Designing a minibinder against a molybdate transporter ATPase

The target is the ATPase component of an ABC-type molybdate transport system from Echinicola, possibly just one domain of it.

Target sequence: MNKFTGHIKDINSSDQMSLVTIQLQGDVAIQSLVIDTPTTAPYLQKGSPIEVLFKETEVLIGTSVPKNWSIENNIAGHIVAIKPGKLLSRLRIETASGVLVALISTESLTSLALALDMAVVAAIKTNEVMLSPL

The binder is a helical miniprotein of 85 residues.

Starting sequence: SNLTPEEREKVEIMFDIAFSQVSNLYIYHKAEAQGIKEPTLAEEQAIVSPAKLESIREKLRAEYIAAGGRISEAEMMAKFTAYAQ

This is the structural model for those sequences.
């Protein structure tokens, strides 16, 4: 599980859902889609401290951000560790907000020729990003 | 509940997202309380078995739809916690 601490920078609510922007360390922002609003969840306020969580299995790794693509969270970093397995490989990515972990297929590791010190982008869908009030 | 088919579909999508987040947070926080920072799949399933998780999902889905999607994440977490015990 990836876990980062930040604060709520912005909230855009419609119906019973909110798209929440969280400011992390290192000028990194991440968006989370939650099924709450400021009315139903008092912690949904600008400036509120928050933990951000997302699964290692939900992190996509690319060598660049595609020009036209639907994933809003794209975090730049570089590979600092690779733990290869037969089917799954774990990557540790140094980012401006700290170390991010991705669990990807070993086939993807090989086909993308991912290696130590390589610049990469970690992508996460907004609905896979969870919020935990502090 | 007296949801239209369109309202029912929206409420079910909202439930799927909210339940996924609540269940993952529950399992993570339980693992952390046991001193497990990075639980394996087996350790996650030991906290809530797949059969138990599906049973909880069915109960909460019915309640969520009956409430017209008007259950907060905090309330869903409390209900999940009660059913997981």
């Amino acid at each position: 599980m990836n876990k980062f601490t930040g604060h709520i920078k912005d909230i855009n609510s419609s119906d019973q859902m909110s798209l929440v922007t969280i400011q992390l360390q290192g000028d990194v922002a991440i968006q989370s889609l939650v099924i709450d609003t400021p009315t139903t969840a008092p912690y949904l306020q600008k400036g509120s401290p928050i933990e951000v969580l997302f699964k290692e299995t939900e992190v996509l790794i690319g060598t660049s951000v595609p020009k036209n693509w639907s994933i809003e969270n794209n975090i730049a970093g570089h590979i600092v560790a690779i733990k290869p397995g037969k089917l799954l490989s774990r990557l540790r990515i140094e980012t401006a907000s700290g170390v991010l972990v991705a669990l990807i297929s070993t086939e993807s590791l090989t086909s993308l020729a991912l290696a130590l010190d390589m610049a990469v982008v970690a992508a996460i869908k907004t609905n896979e990003v969870m919020l935990s009030p502090l | 509940s007296n949801l239209t088919p369109e309202e029912r579909e929206k409420v079910e999508i909202m439930f799927d997202i909210a339940f996924s987040q609540v269940s993952n947070l529950y399992i993570y926080h339980k693992a952390e309380a046991q001193g497990i920072k990075e639980p394996t799949l087996a350790e996650e399933q030991a906290i809530v078995s797949p059969a138990k998780l599906e049973s909880i999902r069915e109960k909460l889905r019915a309640e969520y739809i009956a409430a017209g999607g008007r259950i907060s994440e905090a309330e869903m977490m409390a209900k999940f916690t009660a059913y997981a015990q």

The target's site combines strand residues such as Leu33, Leu53 and Met130, a loop bearing Ile35 and Asp36, and a polar patch around Glu58, Asn127 and Glu128. The binder lays its first helix across this surface, while a later loop and the start of helix 4 approach target Gln16 and Asp36. However plausible, all structures and binding effects here are computed, not measured.

Every edit is to the binder, and each mutant is built from and compared with the incumbent, the best design so far.

Mutant 1. Our model estimates that Lys10→Leu/Gln21→Arg greatly diminishes binding. In helix 1, Leu10 gives up a salt bridge to target Asp15. Arg21 keeps the glutamine's hydrogen bonds to the backbone of target Leu33 and Asn127. Its longer, charged side chain may fit poorly beside target Met130, but neither edit is tested alone.

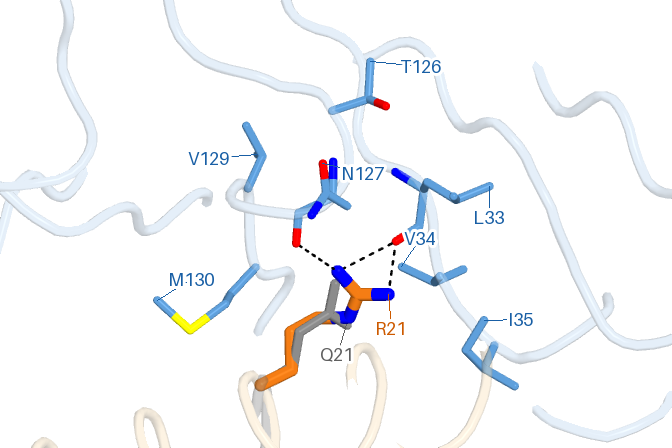
Gln21→Arg near target Leu33, Asn127 and Met130, with the old side chain gray, the new one orange and target residues blue. Here and below, any dashes link polar atoms that lie close in one sampled model; the description keeps to bonds found in a majority of the models.

Mutant 2. Leu25→Ala/Glu38→Asn is predicted to weaken binding sharply. Asn38, in a loop, removes a like-charge pairing with target Glu56 and hydrogen-bonds to the backbone of target Met1. Ala25, however, hardly reaches target Met130, which the leucine covered. Lost hydrophobic contact plausibly outweighs the electrostatic relief.

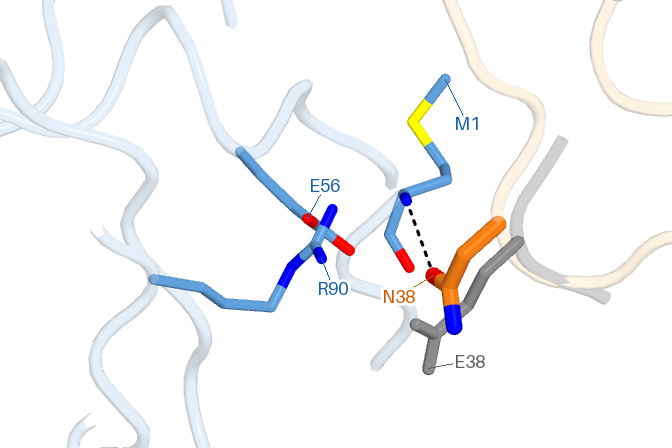
Glu38→Asn with target Met1, Glu56 and Arg90.

Mutant 3. The takeaway for Ile17→Gln/Leu25→Met is that modelled binding deteriorates. Gln17 stays against target Ile35 and adds hydrogen bonds to target Asn127, while Met25 reaches target Leu53. Elsewhere, bonds to target Ser132 and Gln16 disappear. New hydrogen bonds may not repay the cost of taking a polar group out of water.

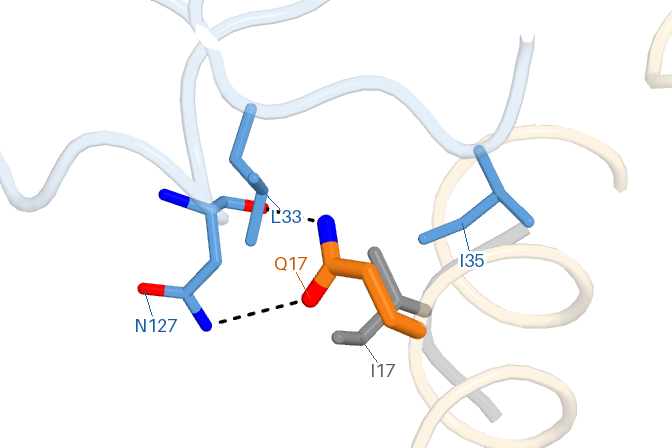
Ile17→Gln with target Leu33, Ile35 and Asn127.

Mutant 4. Our model estimates that His29→Ser/Tyr64→Arg leaves binding about the same. Ser29 loses the hydrogen bond to target Ser132, and Arg64, in helix 3, gives up a glancing contact with target Ile35. Both may be dispensable, although new contacts from binder Glu38 and Ile71 could be compensating.

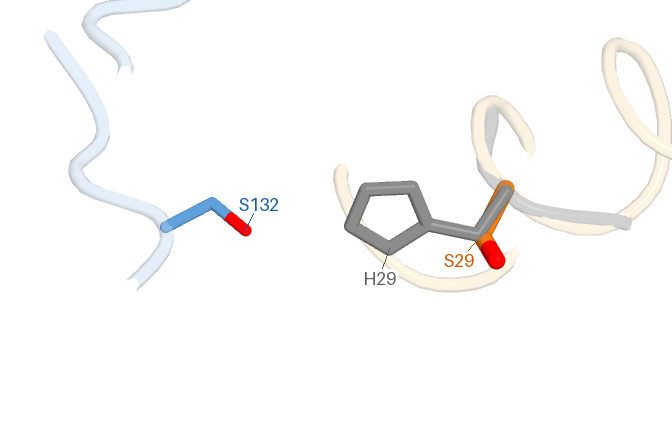
His29→Ser with target Ser132.

Mutant 5. Ile17→Trp/Gln21→Ile weakens predicted binding. The tryptophan spreads beyond target Ile35 to Met17, Leu33 and Asn127. Ile21 still meets target Met130, but has no polar group to bond with the target backbone. Added hydrophobic surface seems a poor trade for those bonds.

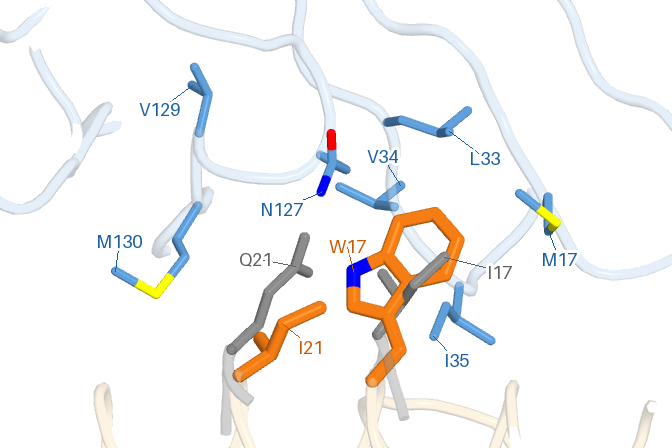
Ile17→Trp/Gln21→Ile with target Met17, Leu33, Ile35, Asn127 and Met130.

Mutant 6. The takeaway for Ser20→Tyr is that computed binding improves. The serine, in helix 1, made no lasting contact. Tyrosine hydrogen-bonds to target Glu58 and rests against target Glu128, so the gain probably comes from reaching an unused acidic patch. This mutant becomes the incumbent.

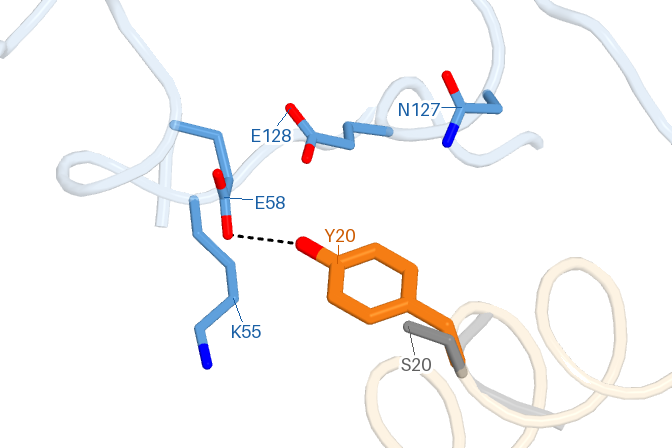
Ser20→Tyr with target Lys55, Glu58, Asn127 and Glu128.

Mutant 7. Our model estimates that Tyr20→Trp/Gly68→Val diminishes binding. Trp20 touches target Lys55, Glu58, Glu128 and Met130, but drops the hydrogen bond to Glu58. Val68 makes no lasting contact, and binder Glu73 loses its backbone bond to target Asp36. Replacing a flexible glycine may strain the loop, so either edit could be responsible.

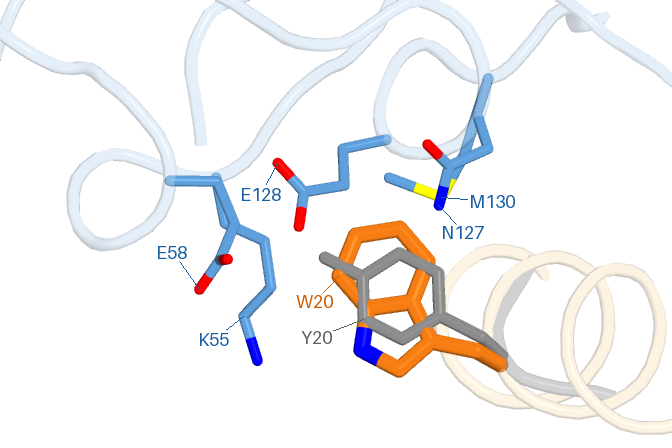
Tyr20→Trp with target Lys55, Glu58, Glu128 and Met130.

Mutant 8. Tyr20→Pro/Arg70→Tyr leaves predicted binding essentially unchanged. Proline abandons both target glutamates, while Tyr70, in the loop, settles against target Gln16, which the arginine only brushed. One change may offset the other, but the contacts do not explain why a helix-disrupting proline is tolerated.

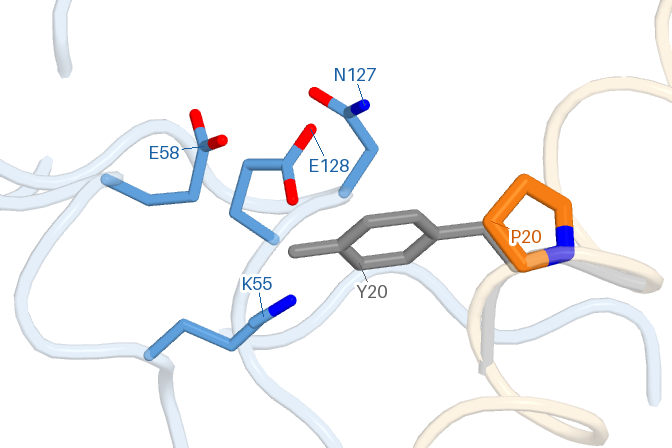
Tyr20→Pro with target Lys55, Glu58, Asn127 and Glu128.

Mutant 9. The takeaway for Tyr20→Phe/Gln21→Met is that modelled binding deteriorates. Phe20 lacks the hydroxyl that bonded to target Glu58. Met21 lies against target Val34, Met130 and Leu131 but forfeits the glutamine's bonds to the target backbone. Again, nonpolar contact appears not to replace well-placed hydrogen bonds.

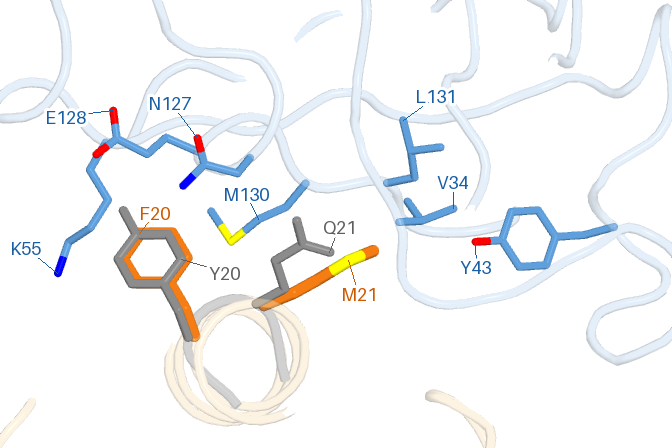
Tyr20→Phe/Gln21→Met with target Val34, Glu128, Met130 and Leu131.

Mutant 10. Our model estimates that Ile17→Tyr/Tyr20→Lys greatly diminishes binding. Lys20 trades the bond to target Glu58 for a salt bridge with target Glu128, and Tyr17 extends to target Leu33. Further along helix 1, Gln21 loses its bond to target Asn127, and His29 its bond to target Ser132. The bulky ring may be unseating the helix.

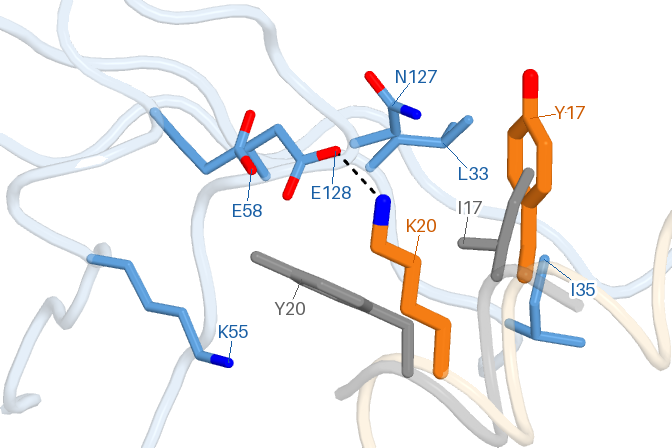
Ile17→Tyr/Tyr20→Lys with target Leu33, Ile35, Glu58, Asn127 and Glu128.

Mutant 11. His29→Tyr/Ala74→Thr is predicted to leave binding much as it was. Tyr29 keeps the bond to target Ser132 and adds target Glu51 and Leu53. Thr74, in helix 4, hydrogen-bonds to target Asp36, which the alanine only grazed. The contacts do not show why these additions bring no gain, and the incumbent stays.

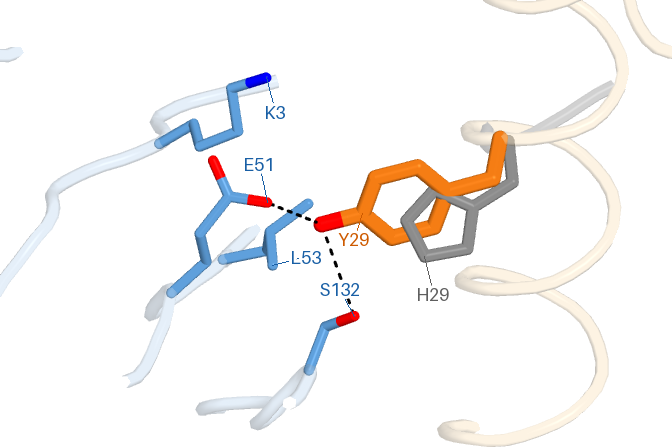
His29→Tyr with target Lys3, Glu51, Leu53 and Ser132.

Mutant 12. The takeaway for Lys10→Asp/Glu73→Gln is that computed binding holds steady. Asp10 loses the salt bridge to target Asp15. Gln73 removes a negative charge beside target Asp36 and gains a backbone-to-backbone bond with target Ile35. A loss and a gain may cancel, or both may be minor.

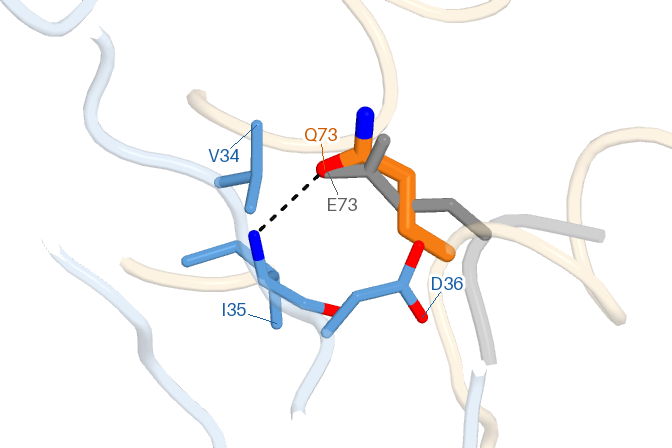
Glu73→Gln with target Val34, Ile35 and Asp36.

Mutant 13. Our model estimates that Ile17→Glu/Tyr28→Glu greatly diminishes binding. It finds no reliable bound arrangement, so the new contacts are unknown. Ile17 had covered target Ile35, and Tyr28 had lain across target Met1, Lys3 and Leu53. Charged carboxylates are probably poor substitutes on these largely nonpolar surfaces.

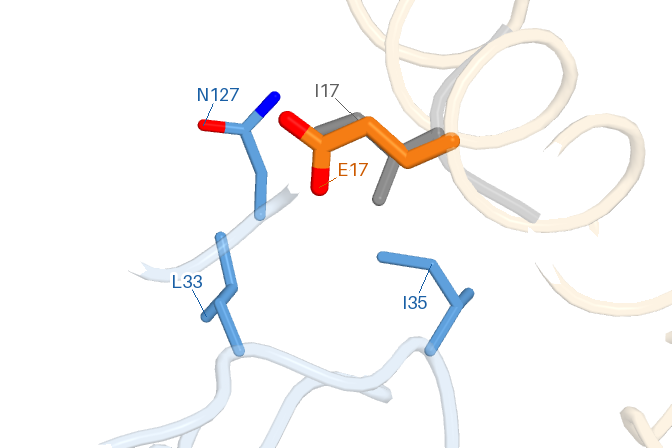
Ile17→Glu, laid onto the incumbent's pose, with target Leu33, Ile35 and Asn127.

Mutant 14. Tyr20→Lys/Glu73→Gln strengthens predicted binding. Lys20 now forms salt bridges with both target Glu58 and Glu128. Gln73 again removes the repulsion with target Asp36 and pairs with the target backbone. Both edits suit an acidic surface, though neither is isolated, and the contrast with mutant 10 casts suspicion on Tyr17 there. This becomes the incumbent.

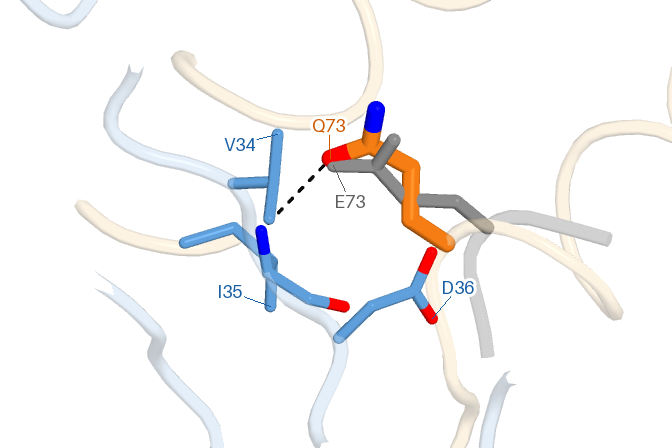
Glu73→Gln with target Val34, Ile35 and Asp36.

Mutant 15. The takeaway for Phe15→Leu/Arg70→Lys is that modelled binding improves. Position 15, in helix 1, has no lasting target contact before or after, and position 70 only skims target Gln16. The effect may be indirect, since binder Ile71 gains a backbone bond to target Gln16 and contact with target Ile35. The salt bridge from binder Lys10 disappears, suggesting it is dispensable. Both edits are carried forward.

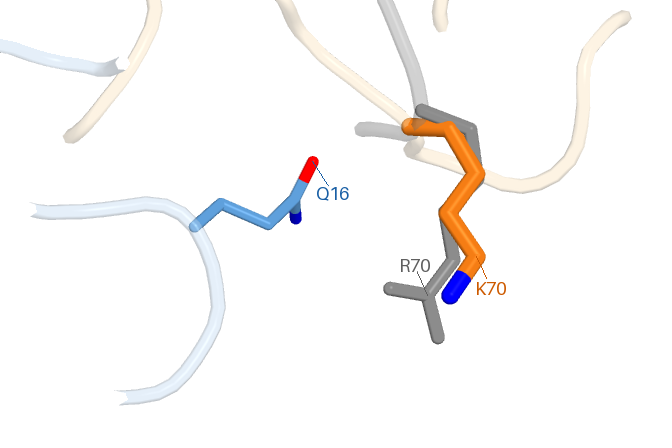
Arg70→Lys with target Gln16.

Mutant 16. Our model estimates that Lys20→Ile/Ile71→His greatly diminishes binding. Ile20 loses both salt bridges to the target glutamates. His71 keeps the loop's backbone bond to target Gln16 but leaves target Ile35. A charged contact and a hydrophobic one vanish together, and their shares cannot be separated.

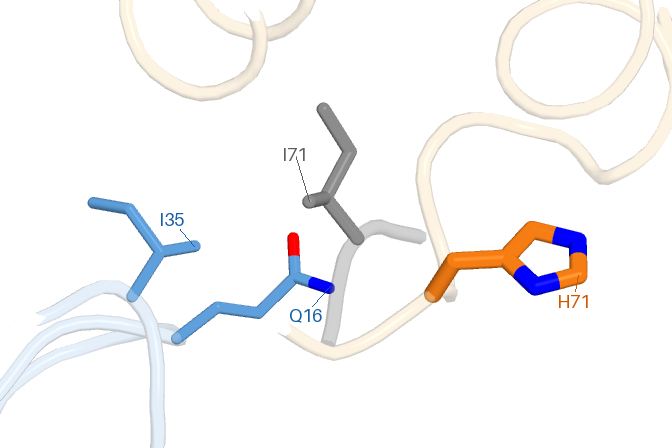
Ile71→His with target Gln16 and Ile35.

Mutant 17. Ala18→Tyr/Ala74→Asp is predicted to weaken binding sharply. Tyr18, in helix 1, stays against target Ile35 and adds a bond to its backbone, yet contacts with target Leu53, Ser132 and Gln16 are lost elsewhere. Asp74 gives up the alanine's hold on target Asp36 and Ala41. Crowding at position 18 and charge repulsion at 74 are both plausible causes.

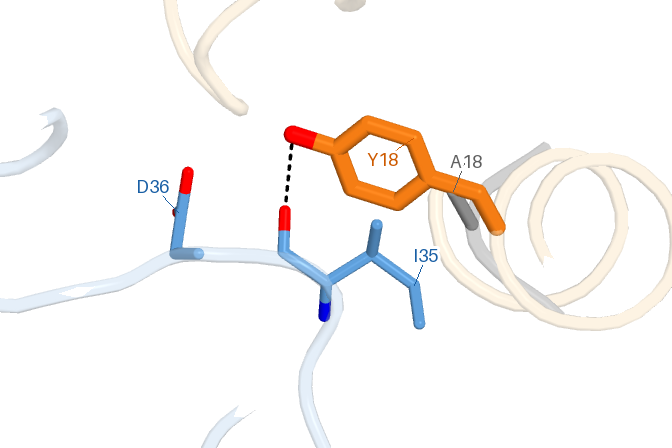
Ala18→Tyr with target Ile35 and Asp36.

Mutant 18. The takeaway for Ala18→Lys is that computed binding deteriorates. Lysine also bonds to the backbone of target Ile35, but binder Ile71 loses target Gln16 and Ile35, and binder Ser72 loses target Asp36. This lone edit suggests that a large residue here displaces the binder's loop.

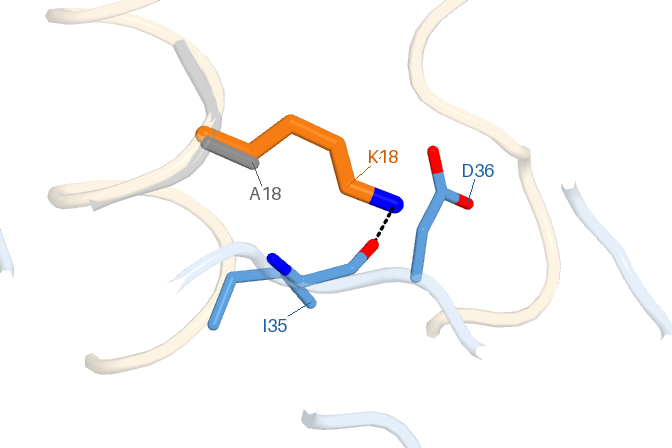
Ala18→Lys with target Ile35 and Asp36.

Mutant 19. Our model estimates that Ile17→Ala diminishes binding. Alanine still touches target Ile35 but falls short of target Asn127, and binder Lys20 loses its bridge to target Glu58. Isoleucine probably fills this space and steadies its neighbors.

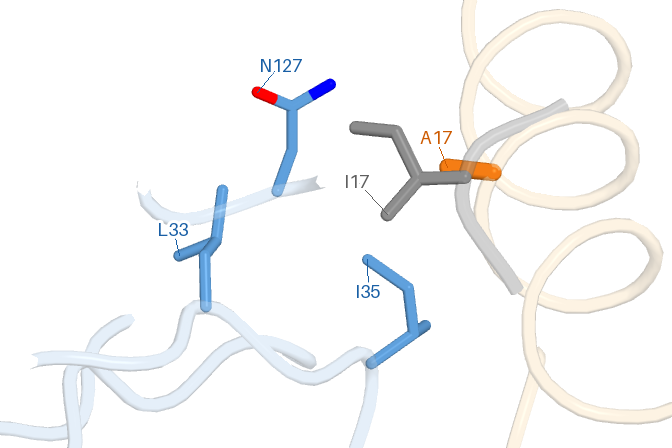
Ile17→Ala with target Leu33, Ile35 and Asn127.

The best design is mutant 15, which carries Phe15→Leu/Ser20→Lys/Arg70→Lys/Glu73→Gln. It is predicted to bind far better than the start, with a confidently modelled interface.

Final sequence: SNLTPEEREKVEIMLDIAFKQVSNLYIYHKAEAQGIKEPTLAEEQAIVSPAKLESIREKLRAEYIAAGGKISQAEMMAKFTAYAQ

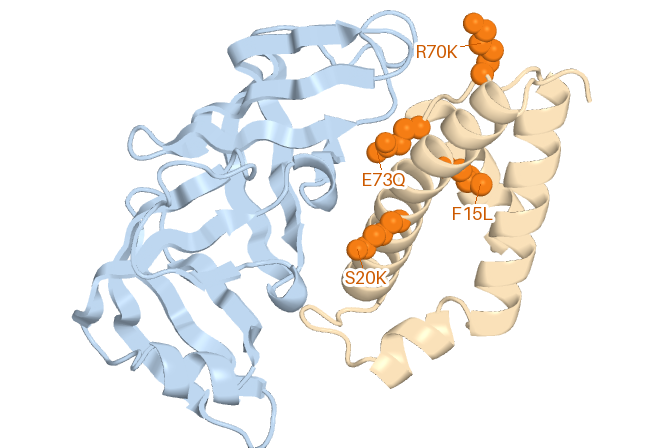
The final complex, with the target pale blue, the binder pale orange and side chains that differ from the start as orange spheres.

The predictions favor a first helix that fits closely around target Ile35, with a medium-sized hydrophobe, isoleucine, at binder position 17 and a small alanine at 18. They favor Gln21 for bonding to the target backbone, and Lys20 for bridging target Glu58 and Glu128. Binder Leu25 and Tyr28 cover the surface around target Met130 and Leu53, although the evidence for these and for Gln21 comes from paired edits. At the other end, the favored arrangement has binder Ile71 against target Ile35 and uncharged Gln73 and Ala74 beside target Asp36. Binder positions 10 and 29 appear more forgiving.

The predictions disfavor bulk at position 18, shrinking 17, and mutants that put aromatic or polar groups at 17 or add negative charge near target Asp36. Extra contacts that cost existing ones are seldom expected to help.